# Fitting an antibody to a helix-turn-helix protein

A surface of short helices and loops, with charged, polar and hydrophobic groups side by side, poses a chemical problem: a binder must cover it closely while compensating for the water it strips away. Here that surface belongs to a sigma factor-like helix-turn-helix DNA-binding protein from Haloarculaceae, possibly just one domain of it. The binder is an antibody Fv with a heavy and a light chain. All structures and binding outcomes below are computed, not measured.

Target sequence: MSDIDIDAVLDRAGFDPEESVLTRRQAAVLALRERDLTQSTIADRFGTSRANVASIEASARENVRKARETVAVADAL

Starting antibody: VH: EVKLDETGGGLVQPGRPMKLSCVASGFTFEKLAMNWVRQSPEKGLEWVAQIQQSTFDAETYYSDSVKGRFTISRDDSKSSVYLQMNNLRAEDMGIYYCTSRVGSITYWGQGTLVTVSA VL: DVVMTQTPLSLPVSLGDQASISCRSSQSLLDDDGENSLHWYLQKPGQSPKLLIYKASNRFSGVPDRFSGSGSGTDFTLKISRVEAEDLGVYFCSQDFYDPPTFGGGTKLEIK

Backbone model:
Amino acid sequence: MSDIDIDAVLDRAGFDPEESVLTRRQAAVLALRERDLTQSTIADRFGTSRANVASIEASARENVRKARETVAVADAL
Amino acid sequence: EVKLDETGGGLVQPGRPMKLSCVASGFTFEKLAMNWVRQSPEKGLEWVAQIQQSTFDAETYYSDSVKGRFTISRDDSKSSVYLQMNNLRAEDMGIYYCTSRVGSITYWGQGTLVTVSA
Amino acid sequence: DVVMTQTPLSLPVSLGDQASISCRSSQSLLDDDGENSLHWYLQKPGQSPKLLIYKASNRFSGVPDRFSGSGSGTDFTLKISRVEAEDLGVYFCSQDFYDPPTFGGGTKLEIK
């Protein structure tokens, strides 16, 4: 398992919790999923349950879906 | 070596407060959630509260039996987690353990006894 | 909450006997890595619970090989091939797949 520095990943992406629909926790989970970590492995990394990671990911992906729809609508107006 | 060391238990009258402390070592404390679990003869082992890592806003969760009366907190500079217990009841009596899941393994302290008696 | 049901509640044995303890969960504990978030502990009088088996079948460091765990999904078993005096105490199963983590009611292993 590579030693992923989540803080560096989020900083490089320009993540700002004040400007994002994602919480930092949600962004961290998505970043790790993009790097092919399973929900169980992410749960171990954070010391939390696999079910909690699944819930966080679902919420994060729903927020991304809504944000993409919002931009698409705004651009078409 | 992971070590967890609870302190602060003792005898308390119903309706009074008590604060428990737990000092951790042997892992990257600030990157992991921390928990309190209690044990009584009547109810066995019960999870009480959890606090998330500080970079996830130290978000807190409580069992329904303690919600509104107990507060979990952490101080990463001291590698410590706390449980503030207000308005203690007889059903809160038991041994309180600090726990942390490090990878696949949950580690337990020795426990601290809380006795609630008039 | 996930209900963890242990049987038997009390298990009287003679030293040298085989012992078998069952734990059933109300929900599947099988995760997306093919492992089960089910753990076994032994608690001796005056001590905290001590880990024996993690993720259903993995012996924790220093645990004798007479202890073995098996099962998947909702049904799990802890076996002790030849009970020794130091094995006496209360055995708990636990799950940490779902929040909150929950525990079985315990099985007291005691001498006949």

Residues are numbered sequentially along each chain, not by an antibody convention, and those marked heavy or light belong to the binder. Each design makes one substitution in the template, meaning the best design so far.

## 1. Heavy K31F

Heavy Lys31, in CDR-H1, forms a salt bridge with target Asp7. Does K31F make the antibody a weaker binder?

Yes, it is predicted to be weaker, and the template stands. Phenylalanine only grazes target Phe46, and the backbone hydrogen bond from heavy Ala33 to that residue disappears. The ring seems to offer too little to repay the lost polar contacts.

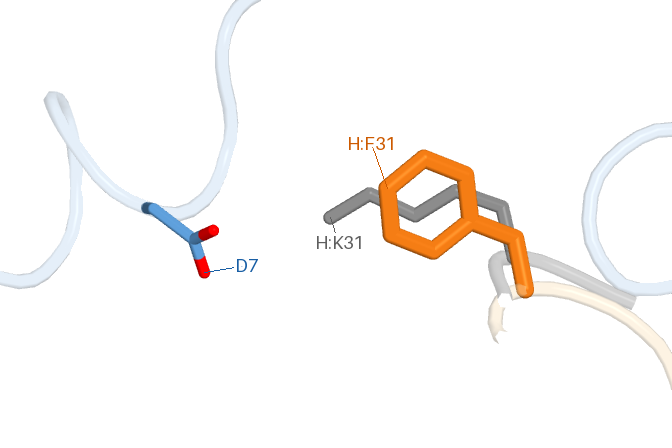
Heavy K31F, with the old side chain in gray, the new one in orange and target Asp7 in blue. The close-ups each come from a single predicted structure, whose polar contacts are dashed; the discussion ignores those that don't recur across predictions.

## 2. Light F97W

Light Phe97, in CDR-L3, rests against target Arg50 and shares a backbone hydrogen bond with target Ala51. What does F97W do to binding?

It impairs predicted binding and is dropped. The tryptophan cannot be placed reliably, so its contacts are unknown. Its larger ring system may be hard to accommodate here.

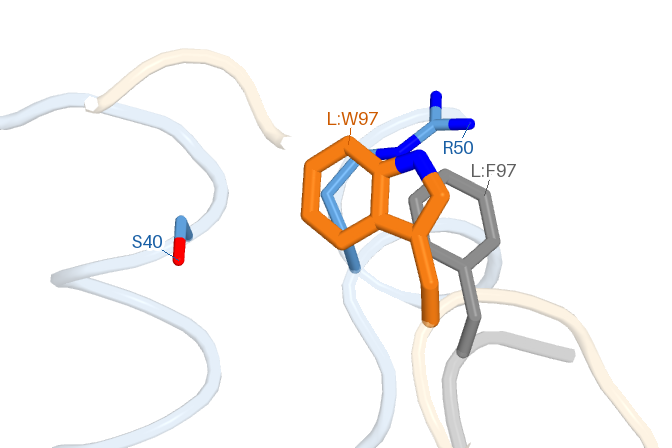
Light F97W with target Ser40 and Arg50.

## 3. Light D33N

Light Asp33, in CDR-L1, touches and hydrogen-bonds to target Thr38. With D33N, would you expect a stronger or weaker binder?

Stronger, by prediction, and this design becomes the template. Asparagine keeps those contacts and adds a hydrogen bond to target Thr41, while light Phe97 gains a backbone bond with target Arg50. An amide can donate as well as accept hydrogen bonds, which probably suits the threonine hydroxyls.

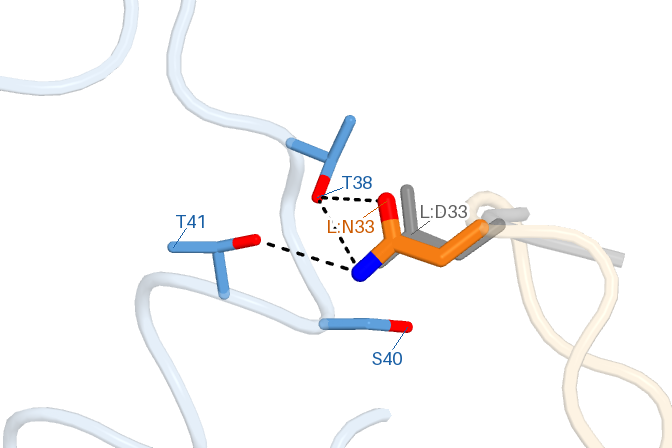
Light D33N with target Thr38, Ser40 and Thr41.

## 4. Heavy G103P

Heavy Gly103, in CDR-H3, hardly reaches target Asp44. Is G103P an improvement over the template?

No, it is a predicted step backward, so glycine stays. Proline does settle against target Asp44, but target Phe46 loses its packing with heavy Leu32 and its backbone bond with heavy Ala33. Stiffening this loop may displace neighboring CDR-H1.

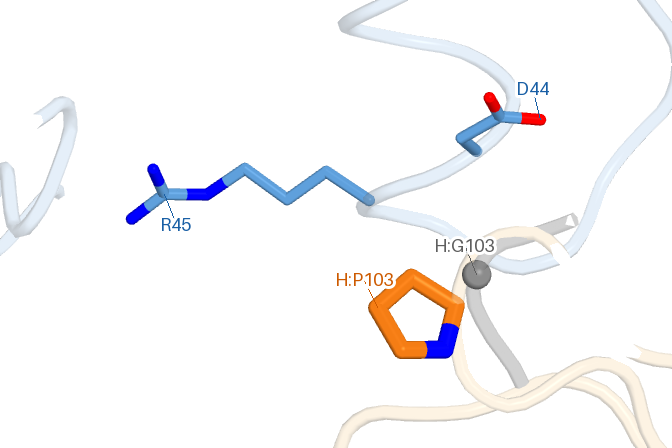
Heavy G103P with target Asp44 and Arg45.

## 5. Heavy A33F

Heavy Ala33, in CDR-H1, hydrogen-bonds backbone to backbone with target Phe46. Can the A33F variant out-bind the template?

No, its modelled binding falls short, and alanine is retained. The new ring lies against target Thr48, but the backbone bond is gone and heavy Leu32 no longer meets target Phe46. A small side chain probably lets the backbones approach closely.

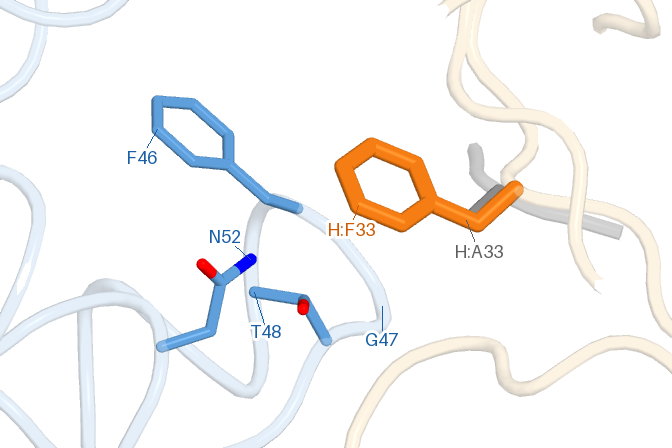
Heavy A33F with target Phe46, Gly47, Thr48 and Asn52.

## 6. Heavy Q53N

Heavy Gln53, in CDR-H2, makes only glancing contact with target Phe46. Does Q53N weaken binding?

No, predicted binding is stronger, and Q53N joins the template. Asparagine itself still only brushes target Phe46, but its neighbors change partners. Heavy Gln52 gains a hydrogen bond to target Thr48, and heavy Thr55 bonds to target Asp7 and, backbone to backbone, target Arg25. Heavy Lys31 loses its salt bridge, and heavy Phe56 leaves target Arg24 and Ala28. The shorter side chain may let the loop settle more favorably.

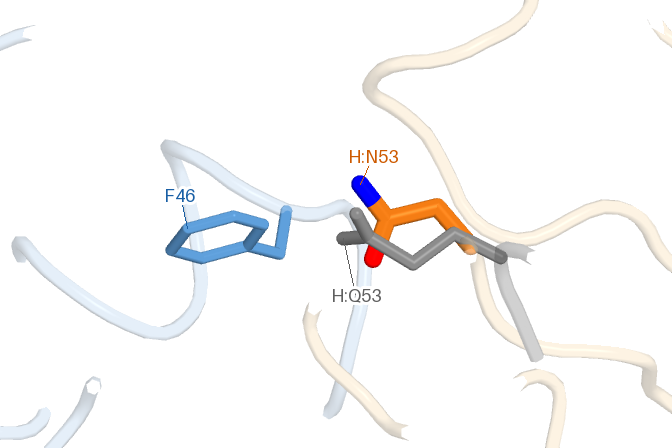
Heavy Q53N with target Phe46.

## 7. Light D96Y

Light Asp96, in CDR-L3, skims target Ser49 and Arg50. How does D96Y affect binding?

It impairs computed binding and is set aside. Tyrosine presses against target Thr48 and Ser49, and heavy Gln50 gains a hydrogen bond to the backbone of target Gly47. However, light Asp32 loses its packing and salt bridge with target Arg50, and heavy Phe56 loses target Thr48. Making room for the ring may cost more than it returns.

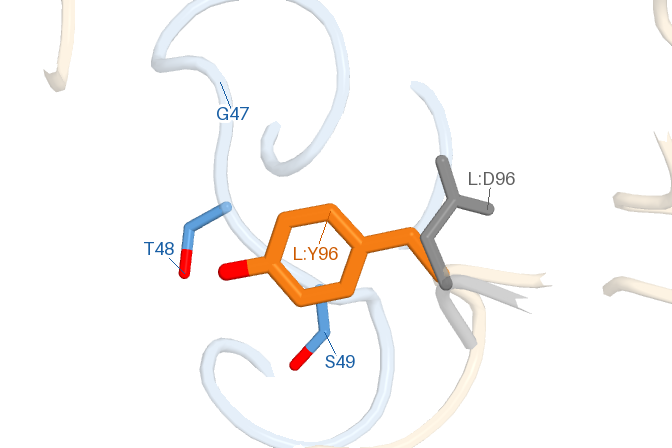
Light D96Y with target Gly47, Thr48 and Ser49.

## 8. Heavy R101G

Heavy Arg101, in CDR-H3, forms a salt bridge with target Asp44 and hydrogen-bonds to the backbone of target Ala43 and Thr48. If R101G were made, would you call the result stronger or weaker?

Far weaker, according to the prediction, so arginine stays. The glycine's position is uncertain, but without a side chain it cannot reproduce the salt bridge or arginine's reach, which likely explains the loss.

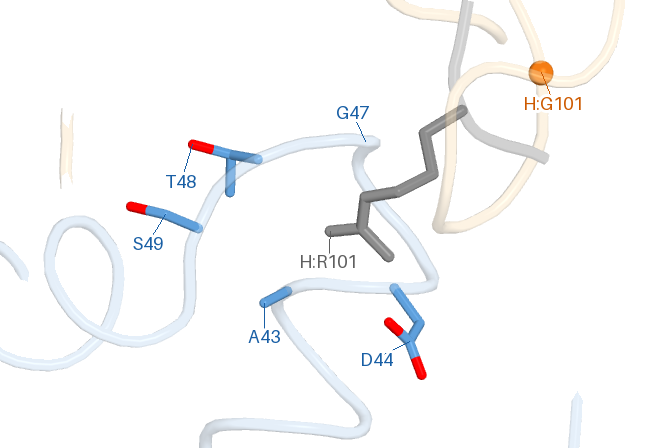
Heavy R101G with target Ala43, Asp44 and Thr48.

## 9. Heavy R101Y

R101Y puts a large, neutral side chain in place of the same arginine, which engages target Asp44 and the nearby backbone. Is this an improvement over the template?

No, it is a large step backward in predicted binding and is discarded. Tyrosine lies against target Asp44 and Gly47. Heavy Gln50 and Gln52 gain bonds to the target backbone, and heavy Asp57 meets target Arg24. Yet heavy Leu32 and Ala33 release target Phe46, and heavy Gln52 releases target Thr48. Bulk apparently cannot replace positive charge here.

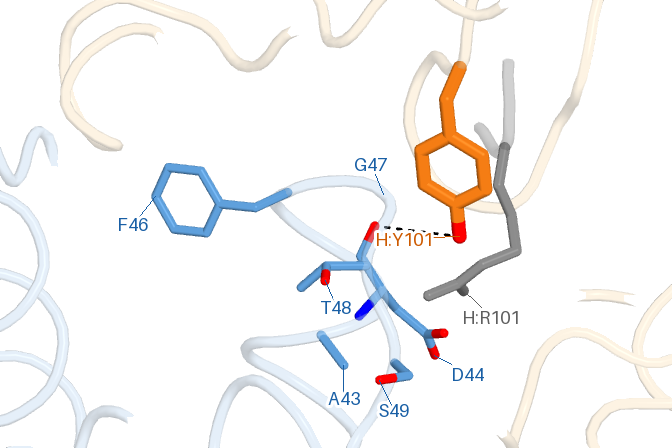
Heavy R101Y with target Ala43, Asp44, Phe46, Gly47 and Thr48.

## 10. Heavy S104N

Heavy Ser104, in CDR-H3, has only marginal contact with target Asp44. Can S104N out-bind the template?

No, it is predicted to fall short, and serine remains. Asparagine's contact with target Asp44 is just as marginal, so the contacts do not explain the result.

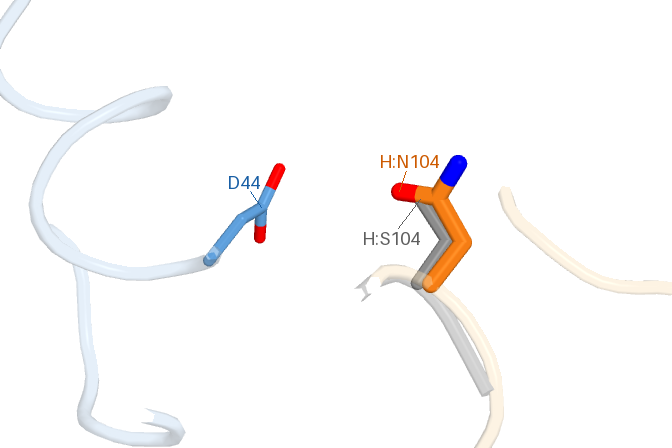
Heavy S104N with target Asp44.

## 11. Light K55R

Light Lys55, in CDR-L2, forms a salt bridge with target Asp44. Does K55R make a weaker binder?

No, computed binding is essentially unchanged, and the template keeps lysine. Arginine makes the same salt bridge, suggesting that either positive group serves.

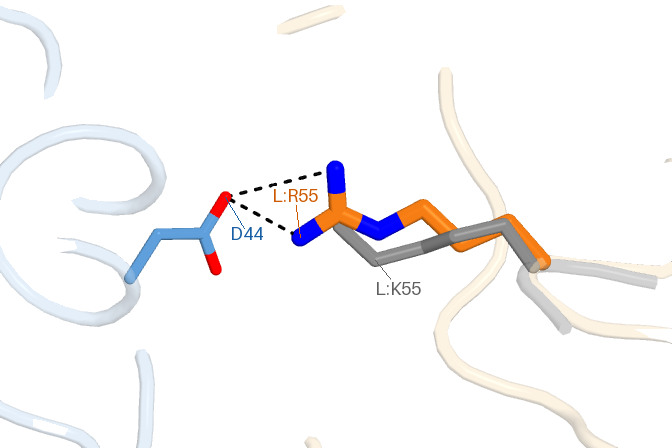
Light K55R with target Asp44.

## 12. Heavy T55Y

Heavy Thr55, in CDR-H2, hydrogen-bonds to target Asp7, shares a backbone bond with target Arg25 and touches target Phe46. What does T55Y do to binding?

It severely impairs predicted binding, so threonine stays. Tyrosine spreads across target Ile6, Asp7, Arg24, Ala28 and Phe46 but lacks threonine's hydrogen bonds. Heavy Asp57 also loses its bond to the backbone of target Arg25, and light Asp32 its packing with target Arg50. Broader contact seems a poor trade for this polar network.

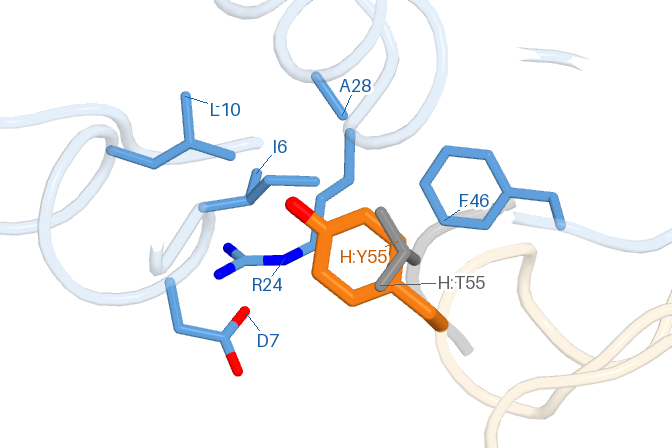
Heavy T55Y with target Ile6, Asp7, Arg24, Ala28 and Phe46.

## 13. Heavy D57L

Heavy Asp57, in CDR-H2, lies against target Arg25, pairing with its charge and hydrogen-bonding to its backbone. Would D57L give a stronger or weaker binder?

Much weaker, as modelled, and it is not kept. Leucine finds no lasting contact with the target. Heavy Thr55 loses its backbone bond with target Arg25, heavy Glu59 its packing there, and heavy Phe56 its contact with target Thr48. Aspartate probably anchors the loop through polar interactions that a hydrocarbon cannot make.

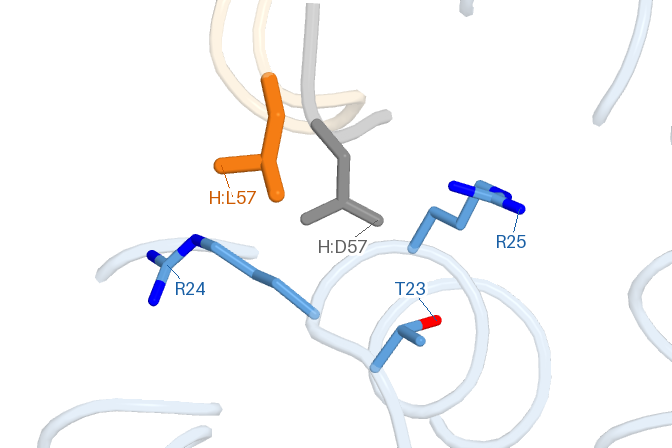
Heavy D57L with target Thr23, Arg24 and Arg25.

## 14. Heavy F56L

Heavy Phe56, in CDR-H2, sits among target Arg25, Val29, Phe46, Thr48 and Ile56. Is F56L an improvement over the template?

Yes, predicted binding improves, and F56L is carried forward. Leucine touches only target Arg25 and Phe46, and light Asp32 loses its packing with target Arg50. But heavy Gln52 and Tyr61 now hydrogen-bond to target Asn52, and heavy Asn53 closes against target Phe46. The smaller hydrophobic group may let its neighbors approach.

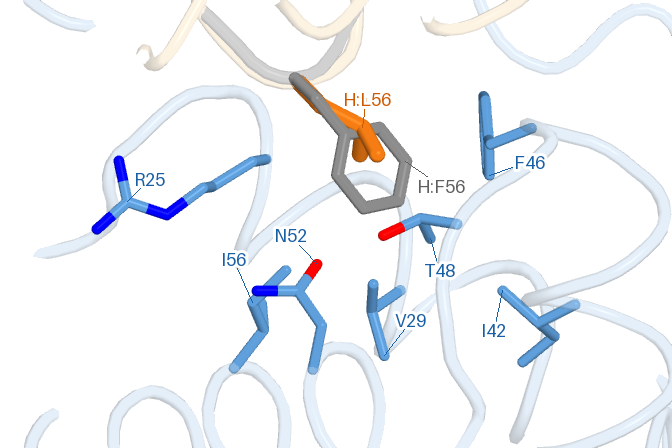
Heavy F56L with target Arg25, Val29, Phe46, Thr48, Asn52 and Ile56.

## 15. Heavy L56Y

Heavy Leu56 now rests against target Arg25 and Phe46. Can L56Y out-bind this template?

No, its computed binding falls far short, so leucine stays. Tyrosine keeps those partners and also touches and hydrogen-bonds to target Asn52. However, heavy Gln52 loses its bonds to target Thr48 and Asn52, and heavy Asn53 its packing with target Phe46. As with phenylalanine, a ring here seems to obstruct neighboring residues.

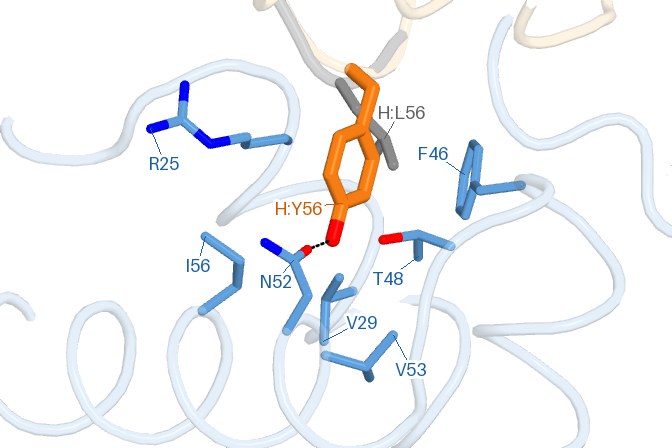
Heavy L56Y with target Arg25, Phe46, Thr48 and Asn52.

## 16. Light F97M

Light Phe97 still leans on target Arg50 and shares a backbone bond with target Ala51. Does F97M make a weaker binder?

No, it is predicted to make a stronger one, which becomes the template. Methionine preserves these contacts, while light Asp32 loses its salt bridge with target Arg50, so the contacts alone do not explain the gain. A flexible chain may fit better than a rigid ring, consistent with the tryptophan result.

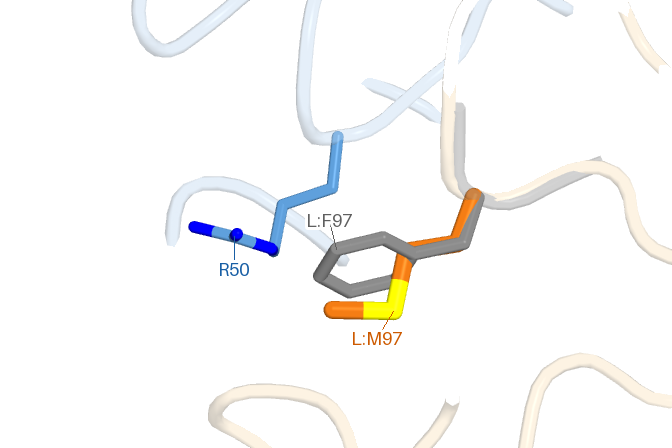
Light F97M with target Arg50.

## 17. Heavy R101K

Heavy Arg101 still holds target Asp44 and the backbone of target Ala43 and Thr48. What does R101K do to binding?

It leaves predicted binding about the same, and the template keeps arginine. Lysine retains the salt bridge and the bond to target Thr48, though not to Ala43, and lies along target Asp44 and Gly47. Light Asp32 regains packing and a salt bridge with target Arg50, and light Lys55 regains its salt bridge with target Asp44. Set beside glycine and tyrosine, this suggests that a long, positive side chain is what matters.

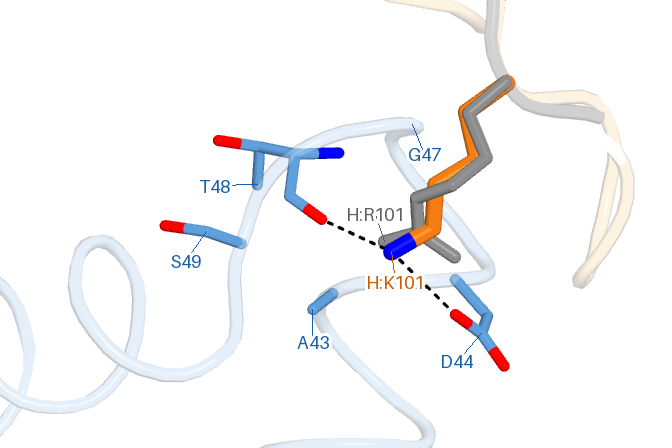
Heavy R101K with target Ala43, Asp44, Gly47 and Thr48.

## The resulting antibody

The best design combines heavy Q53N and F56L with light D33N and F97M. It is predicted to bind far better than the starting antibody, and its interface is modelled with confidence.

Final antibody: VH: EVKLDETGGGLVQPGRPMKLSCVASGFTFEKLAMNWVRQSPEKGLEWVAQIQNSTLDAETYYSDSVKGRFTISRDDSKSSVYLQMNNLRAEDMGIYYCTSRVGSITYWGQGTLVTVSA VL: DVVMTQTPLSLPVSLGDQASISCRSSQSLLDDNGENSLHWYLQKPGQSPKLLIYKASNRFSGVPDRFSGSGSGTDFTLKISRVEAEDLGVYFCSQDMYDPPTFGGGTKLEIK

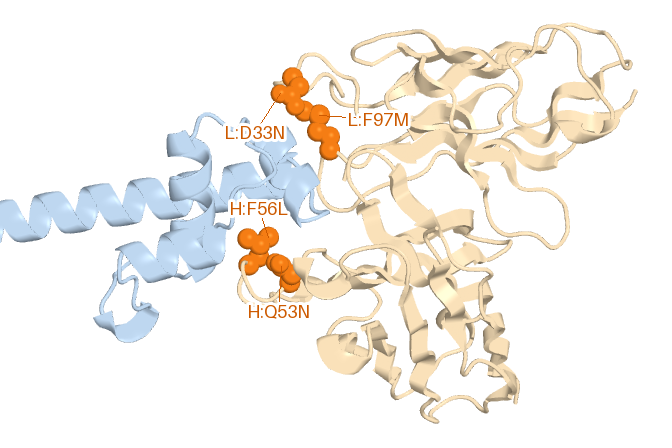
The whole final complex, with the target in pale blue, the binder in pale orange and side chains that differ from the start as orange spheres.

## What this target wants from a binder

The predictions favor complementary charges: arginine or lysine at heavy 101 for target Asp44, and heavy Asp57, accompanied by Glu59, beside target Arg25. Around target Phe46 they favor modestly sized residues: heavy Leu32, Ala33, Asn53, Thr55 and Leu56. These appear to leave room for backbone hydrogen bonding, and for heavy Gln52 and Tyr61 to reach target Asn52.

On the light chain, they favor an amide at position 33 for target Thr38 and Thr41, and flexible methionine at 97 against target Arg50. Light Asp31 and Asp32 hydrogen-bond to target Ser40, and light Asp99 to target Ser49, although no design tests these positions.

The predictions argue against removing the charge at heavy 57 or 101, placing proline at heavy 103 or asparagine at heavy 104, and using aromatic rings at heavy 31, 33, 55 and 56 or light 96 and 97. On this surface, a side chain that touches more of the target often lowers predicted binding when its neighbors lose their hydrogen bonds in exchange.